Shaping a minibinder against a plant prolyl isomerase

The starting design is an 89-residue minibinder that rests its loops, helices and strands against a largely loop-built surface of a plant peptidyl-prolyl cis-trans isomerase.

Starting design: QSLLDMLKNAKTDEDREAFLREARRRGYPVEMLNSESALKRIADEMGVDSSNYKNLEELAKDKGIESNSFSDGLLVLLKDGTVYWVPAV

Target: MASSASGTQVRASHILIKHEGSRRKASWKDPEGRVIKNTTRDSAISELKAIREDIVSGKAKFEDVASRISDCSSAKRGGDLGPFGRGQMQKPFEETTFSLKVGEISDIVDTDSGVHIILRTG

The predicted pose of the binder on its target:
Amino acid sequence: MASSASGTQVRASHILIKHEGSRRKASWKDPEGRVIKNTTRDSAISELKAIREDIVSGKAKFEDVASRISDCSSAKRGGDLGPFGRGQMQKPFEETTFSLKVGEISDIVDTDSGVHIILRTG
Amino acid sequence: QSLLDMLKNAKTDEDREAFLREARRRGYPVEMLNSESALKRIADEMGVDSSNYKNLEELAKDKGIESNSFSDGLLVLLKDGTVYWVPAV
């Protein structure tokens, strides 16, 4: 288990959609990056907004969508990243997660990895 | 098998998790830090100015620090056995 940077920890799950601007244009479901390299940032955002709406409205479960869609390896765990403290994730991701209430789903978060929605679980 | 061999042979996130578990089991420090924090920490440990580097990958290449890049982050292994996991998230 990695050490905490702050002593206060949160827990979160996320759904990541990579796009042509992502730092690493490959994922477990797109190892050659064929889809990622042909996905614009705006289309990734649009897709993720639609996903967020489906989850918030109850049409889909966060963990089920994460398992199918997310470009992060956490997809294998329903999007769960486990607990983390400050200094351990990219700053926009960290700041957003710490601002959420448990059970809350963020708006679109943009990082070097791509675009995310974040569900705070602890 | 040496940690360096395990690092170089790791391809999947399952391999990455196995590497991290083994490093911890052997008693080496294992720490998760974001890219900015890892760059600063490692540069400080080496006595160089982190502002000379665009990112951790550049520092690692310049100083011959062993690393392996995954789609969800970077594993870094220092010569003293210290391990950093640097998530892309």

Every structure and binding effect described here is predicted, and none has been measured.

The binder's terminal Val89 lies against target His14, Met89 and Phe93, while its Asn34 follows the target loop from Gly87 to Met89. Binder Glu57 pairs with target Arg23 and Arg24, and binder Asp13 and Asp72 meet target Ser73. Each mutant is made from and compared with the incumbent, the best design so far. Swaps always name binder positions.

What happens when S71D and D72P alter a binder loop? The Ser71 backbone hydrogen-bonds to target Lys18, and Asp72 to target Ser73. The mutant comes out behind in the prediction, with no reliable placement on the target. Proline may remove a hydrogen bond and constrain the loop, but the two swaps cannot be judged separately.

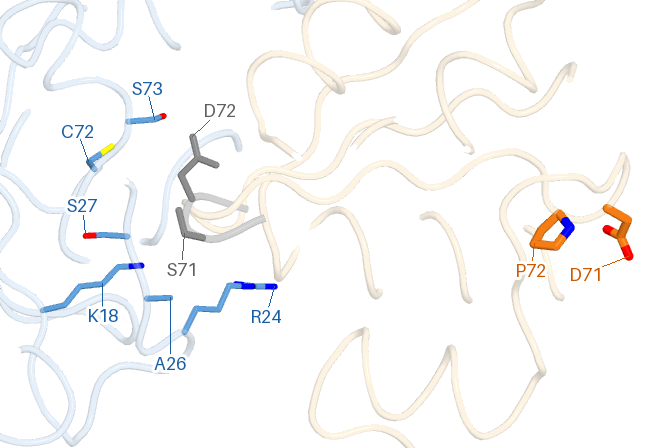
S71D and D72P are overlaid on the earlier pose near target Lys18 and Ser73, with old side chains gray, new ones orange and target residues blue. In every panel, a dashed line is a polar contact in that particular model; the text follows the consensus of the predictions, so the two can differ.

How do N34L and P87N fare together? Binder Asn34 hydrogen-bonds to the backbone of target Gly87 and Met89, and binder Pro87, in a strand, leans on that methionine. The pair is expected to hurt. Its pose is uncertain, so a weakened hold around target Met89 is only a plausible explanation.

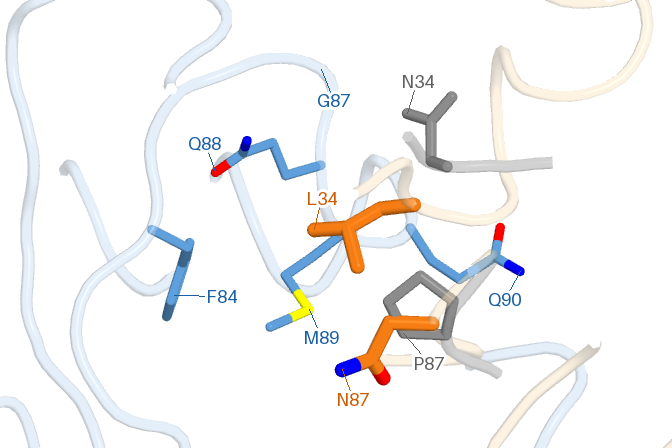
N34L and P87N are overlaid on the earlier pose beside target Gly87, Gln88 and Met89.

What does A88D do at a loop position whose alanine offers a backbone hydrogen bond to target Ser113? It brings a large predicted gain, and the mutant becomes the incumbent. Asp88 keeps that bond, adds a backbone bond to target Gln90, and settles against target Arg24 in a salt bridge. A carboxylate probably suits this spot because it meets a positive charge that alanine cannot use.

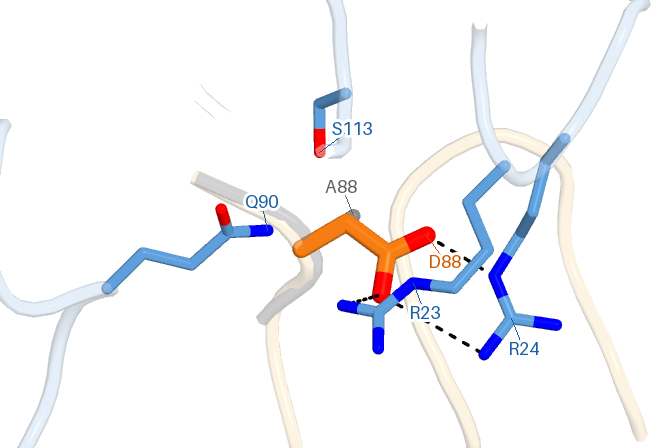
A88D is shown with target Arg23, Arg24, Gln90 and Ser113.

What follows from N34F with S35D? Binder Asn34 nestles along target Gly87 to Met89, while binder Ser35, in a helix, grazes target Arg23. This mutant scores below the incumbent. Phe34 touches target Gln88 and Met89 without asparagine's hydrogen bonds, and Asp35 forms a salt bridge with target Arg23. The binder shifts, gaining contacts with target Lys18, Ala26 and Ser27 but losing others at Ser73, Lys76 and Gln88. The new interactions apparently fail to repay the old.

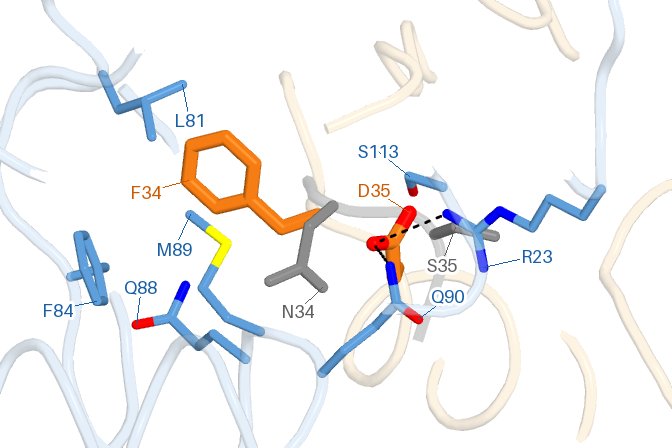
N34F and S35D appear near target Arg23, Gln88 and Met89, with the old binder overlaid on the new pose.

Where does combining R16F and D88H lead? In a binder helix, Arg16 only brushes target Ser73, whereas Asp88 pairs with target Arg24. The predicted loss is large. Phe16 finds no lasting contact, and His88 keeps its backbone bonds but rests on target Arg23 without a salt bridge. Bridges from binder Glu14 to target Lys76 and binder Glu57 to target Arg24 also vanish. Removing the negative charge is a likely cause, though R16F may contribute.

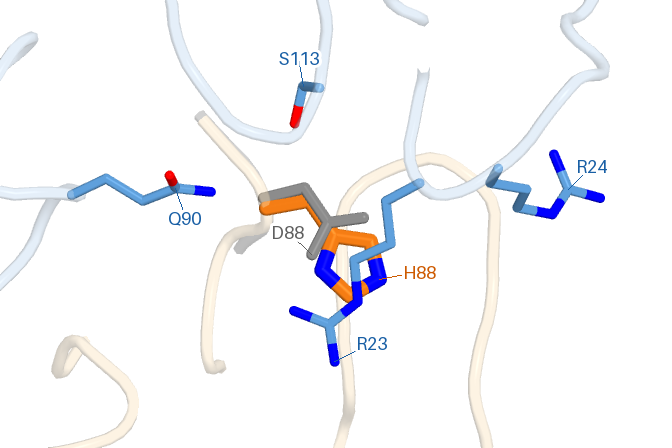
D88H is shown among target Arg23, Arg24, Gln90 and Ser113.

Binder Asp13 sits in a helix, touching and hydrogen-bonding to target Ser73. How does D13T compare? It scores far below the incumbent. Thr13 hardly reaches that serine, suggesting that a short, neutral hydroxyl side chain cannot stand in for the carboxylate.

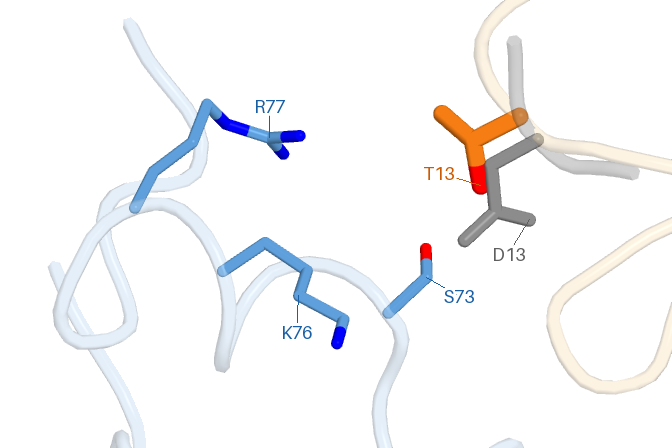
D13T appears beside target Ser73, Lys76 and Arg77.

What if D88E lengthens the acid that pairs with target Arg24? The mutant comes out far behind in the prediction. Yet Glu88 retains the salt bridge and backbone bonds and adds a bridge to target Lys18, while binder Glu14 loses its bridge to target Lys76. These contacts do not readily explain so large a drop, but charge alone seems insufficient here.

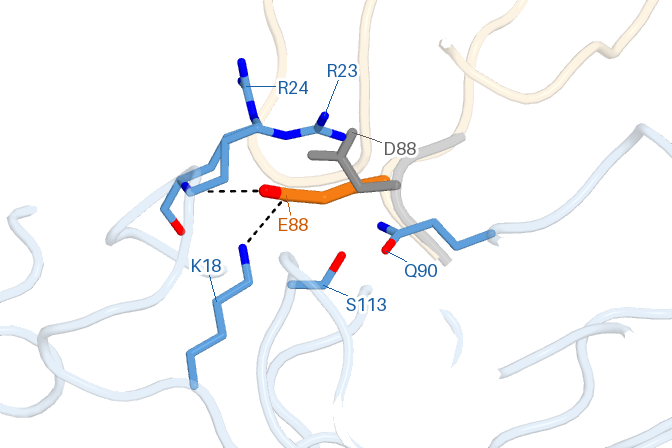
D88E is drawn with target Lys18, Arg24, Gln90 and Ser113.

And D88Q, which replaces the same partner of target Arg24 with a neutral amide? By the model, this mutant is much less likely to bind. Gln88 lies against target Arg23, the salt bridge is gone, and binder residues 88 and 89 both lose their backbone bonds to target Gln90. Taken with D88E, this suggests that aspartate's length and charge both matter.

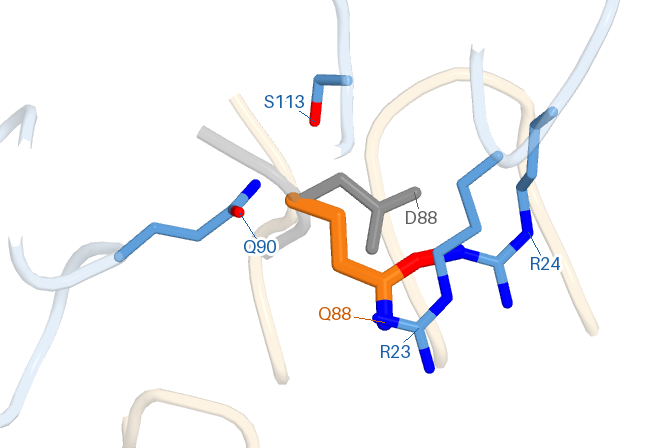
D88Q is drawn with target Arg23, Arg24, Gln90 and Ser113.

How does V89L affect the binder's tip, where valine now touches target His14, Leu81, Met89 and Phe93? The swap is expected to hurt. Leu89 preserves the backbone bond to target Gln90 and most of the packing, but loses target Phe93. Valine's compact shape probably fits this largely hydrophobic pocket better.

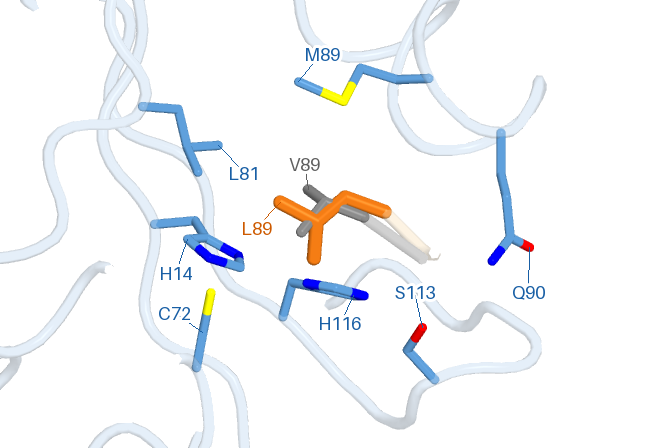
V89L appears among target His14, Leu81, Met89 and Gln90.

What comes of D13S, placing a smaller residue where aspartate hydrogen-bonds to target Ser73? The result is a predicted loss, though milder than with threonine. Binder Ser13 likewise makes only glancing contact, supporting the inference that this position needs aspartate's reach or charge.

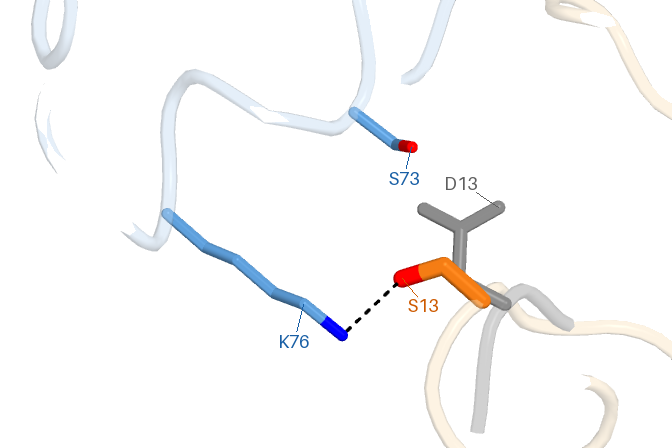
D13S is shown next to target Ser73 and Lys76.

Binder Ser37, in a helix, just skims target Gly87. What does S37I change? The mutant scores above the incumbent and replaces it, carrying A88D along. Ile37 rests against the glycine, and binder Asn34 gains a backbone bond to target Gln88. Glycine leaves its backbone accessible, so a larger nonpolar neighbor may cover it and steady the adjoining loop.

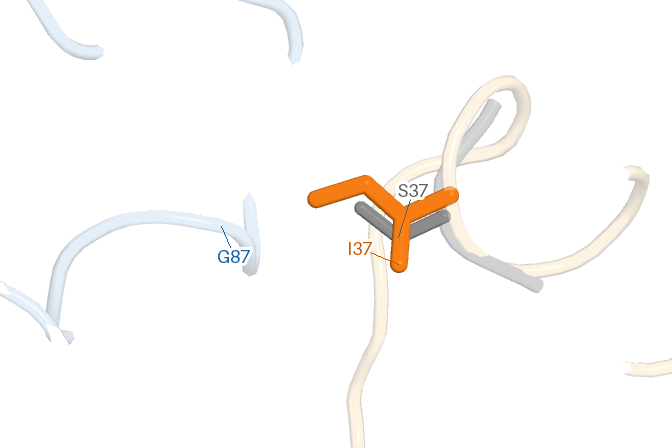
S37I is shown beside target Gly87.

How do E57D and D88N fare, given that binder Glu57, in a helix, and Asp88 both form salt bridges with target Arg24? They produce a large predicted loss, and no dependable pose emerges. Shortening one acid while neutralizing the other plausibly undermines the pairing with that arginine, although each swap's share is unknown.

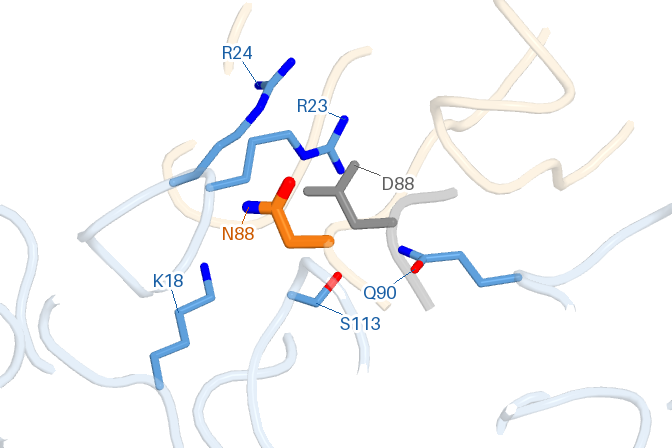
D88N appears with target Lys18, Arg23, Arg24 and Ser113.

What about F70A with V89E? The strand backbone of binder Phe70 hydrogen-bonds to target Arg24, and Val89 contacts target His14, Met89 and Phe93. The mutant comes out behind in the prediction. Ala70 has no persistent contact, and Glu89 loses target Met89 while keeping its other partners. Backbone bonds to target Lys18 and Gln88 also drop away. A charge in the pocket may be costly, as may removing the phenyl ring.

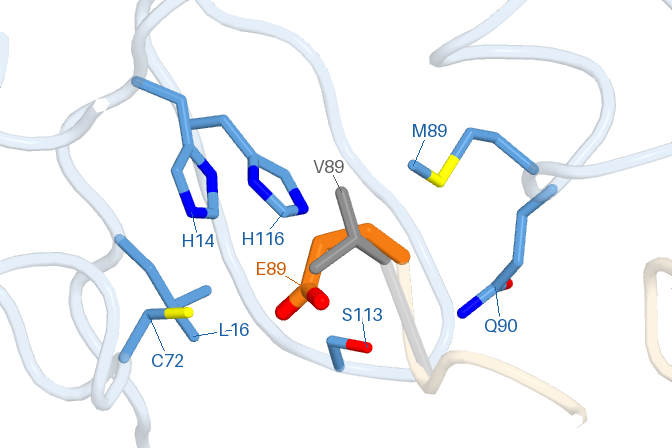
V89E is drawn among target His14, Met89 and Gln90.

What does N34L do alone, replacing the asparagine that hydrogen-bonds along target Gly87, Gln88 and Met89? It scores far below the incumbent, and the model cannot place it with confidence. Leucine is similar in size but, like phenylalanine, has no polar side-chain group. The amide's bond to the target Met89 backbone therefore seems important.

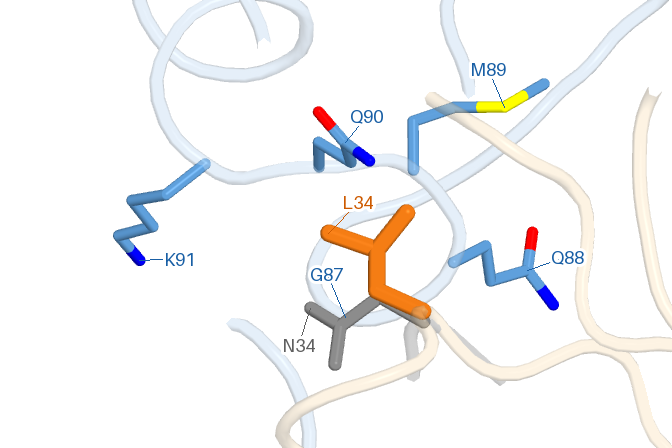
N34L is overlaid on the earlier pose along target Gly87, Gln88 and Met89.

What results from E17Q with S69E? Binder Glu17, in a helix, has no regular partner on the target, while binder Ser69, in a strand, hydrogen-bonds to target Arg24. The mutant comes out ahead in the prediction, and both swaps join the incumbent. Gln17 still makes no lasting contact, Glu69 forms a salt bridge with target Arg24, and binder Asp72 gains contact with target Cys72. The bridge is the likeliest explanation, but neither swap is tested alone.

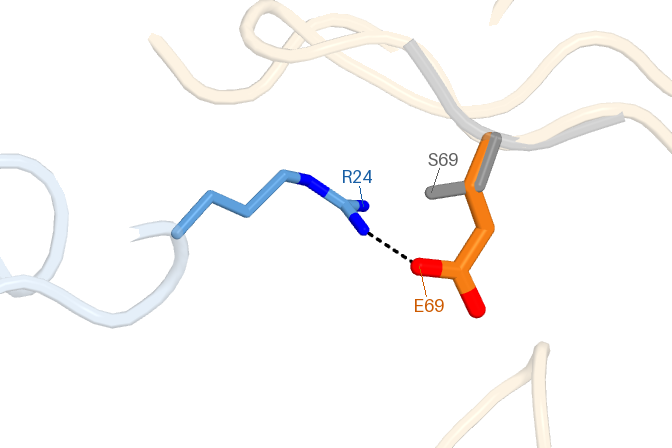
S69E is shown with target Arg24.

How does E31A with D72S compare? Binder Glu31, in a strand, does not consistently meet the target, whereas Asp72 touches target Cys72 and hydrogen-bonds to the backbone and side chain of target Ser73. The pair is expected to hurt greatly, and leaves no trustworthy pose. Serine may be unable to reproduce aspartate's bonds, though an effect of E31A cannot be excluded.

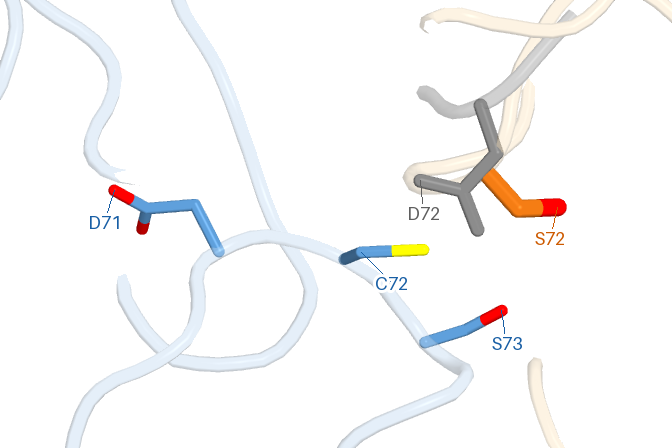
D72S appears beside target Asp71, Cys72 and Ser73.

The best design of the series carries E17Q, S37I, S69E and A88D. It scores far above the start, and its interface is predicted with confidence.

Final design: QSLLDMLKNAKTDEDRQAFLREARRRGYPVEMLNSEIALKRIADEMGVDSSNYKNLEELAKDKGIESNEFSDGLLVLLKDGTVYWVPDV

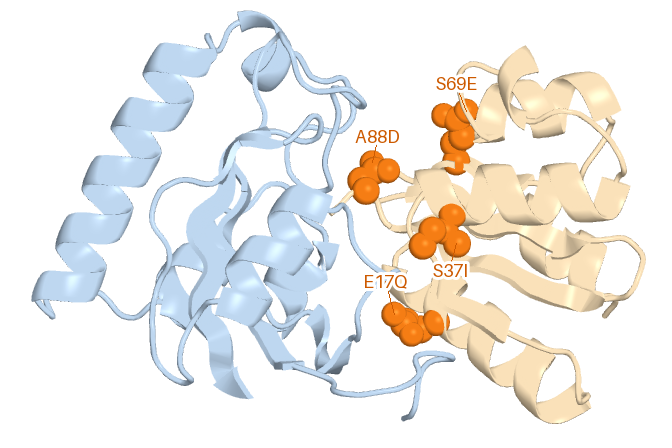
The whole final complex shows the target in pale blue and the binder in pale orange, with side chains that differ from the start as orange spheres.

The predictions favor a binder that meets this target's basic patches with well-placed acids. Binder Asp88, Glu57 and Glu69 gather around target Arg24, and position 88 specifically prefers aspartate, even over glutamate. Binder Asp13 and Asp72 hold target Ser73, with nearby salt bridges from binder Asp13 and Glu14 to target Arg77 and Lys76, respectively.

Along target Gly87 to Met89, the predictions favor a hydrogen-bonding asparagine at binder position 34 and a nonpolar isoleucine at 37. They also favor a compact valine at binder position 89, against target His14, Leu81, Met89 and Phe93. They argue against hydrophobic replacements at 34, serine or threonine at 13, longer or neutral residues at 88, and leucine at 89. On the weaker evidence of paired swaps, they also discourage replacing binder Asp72 or putting an acidic side chain at the binder's tip.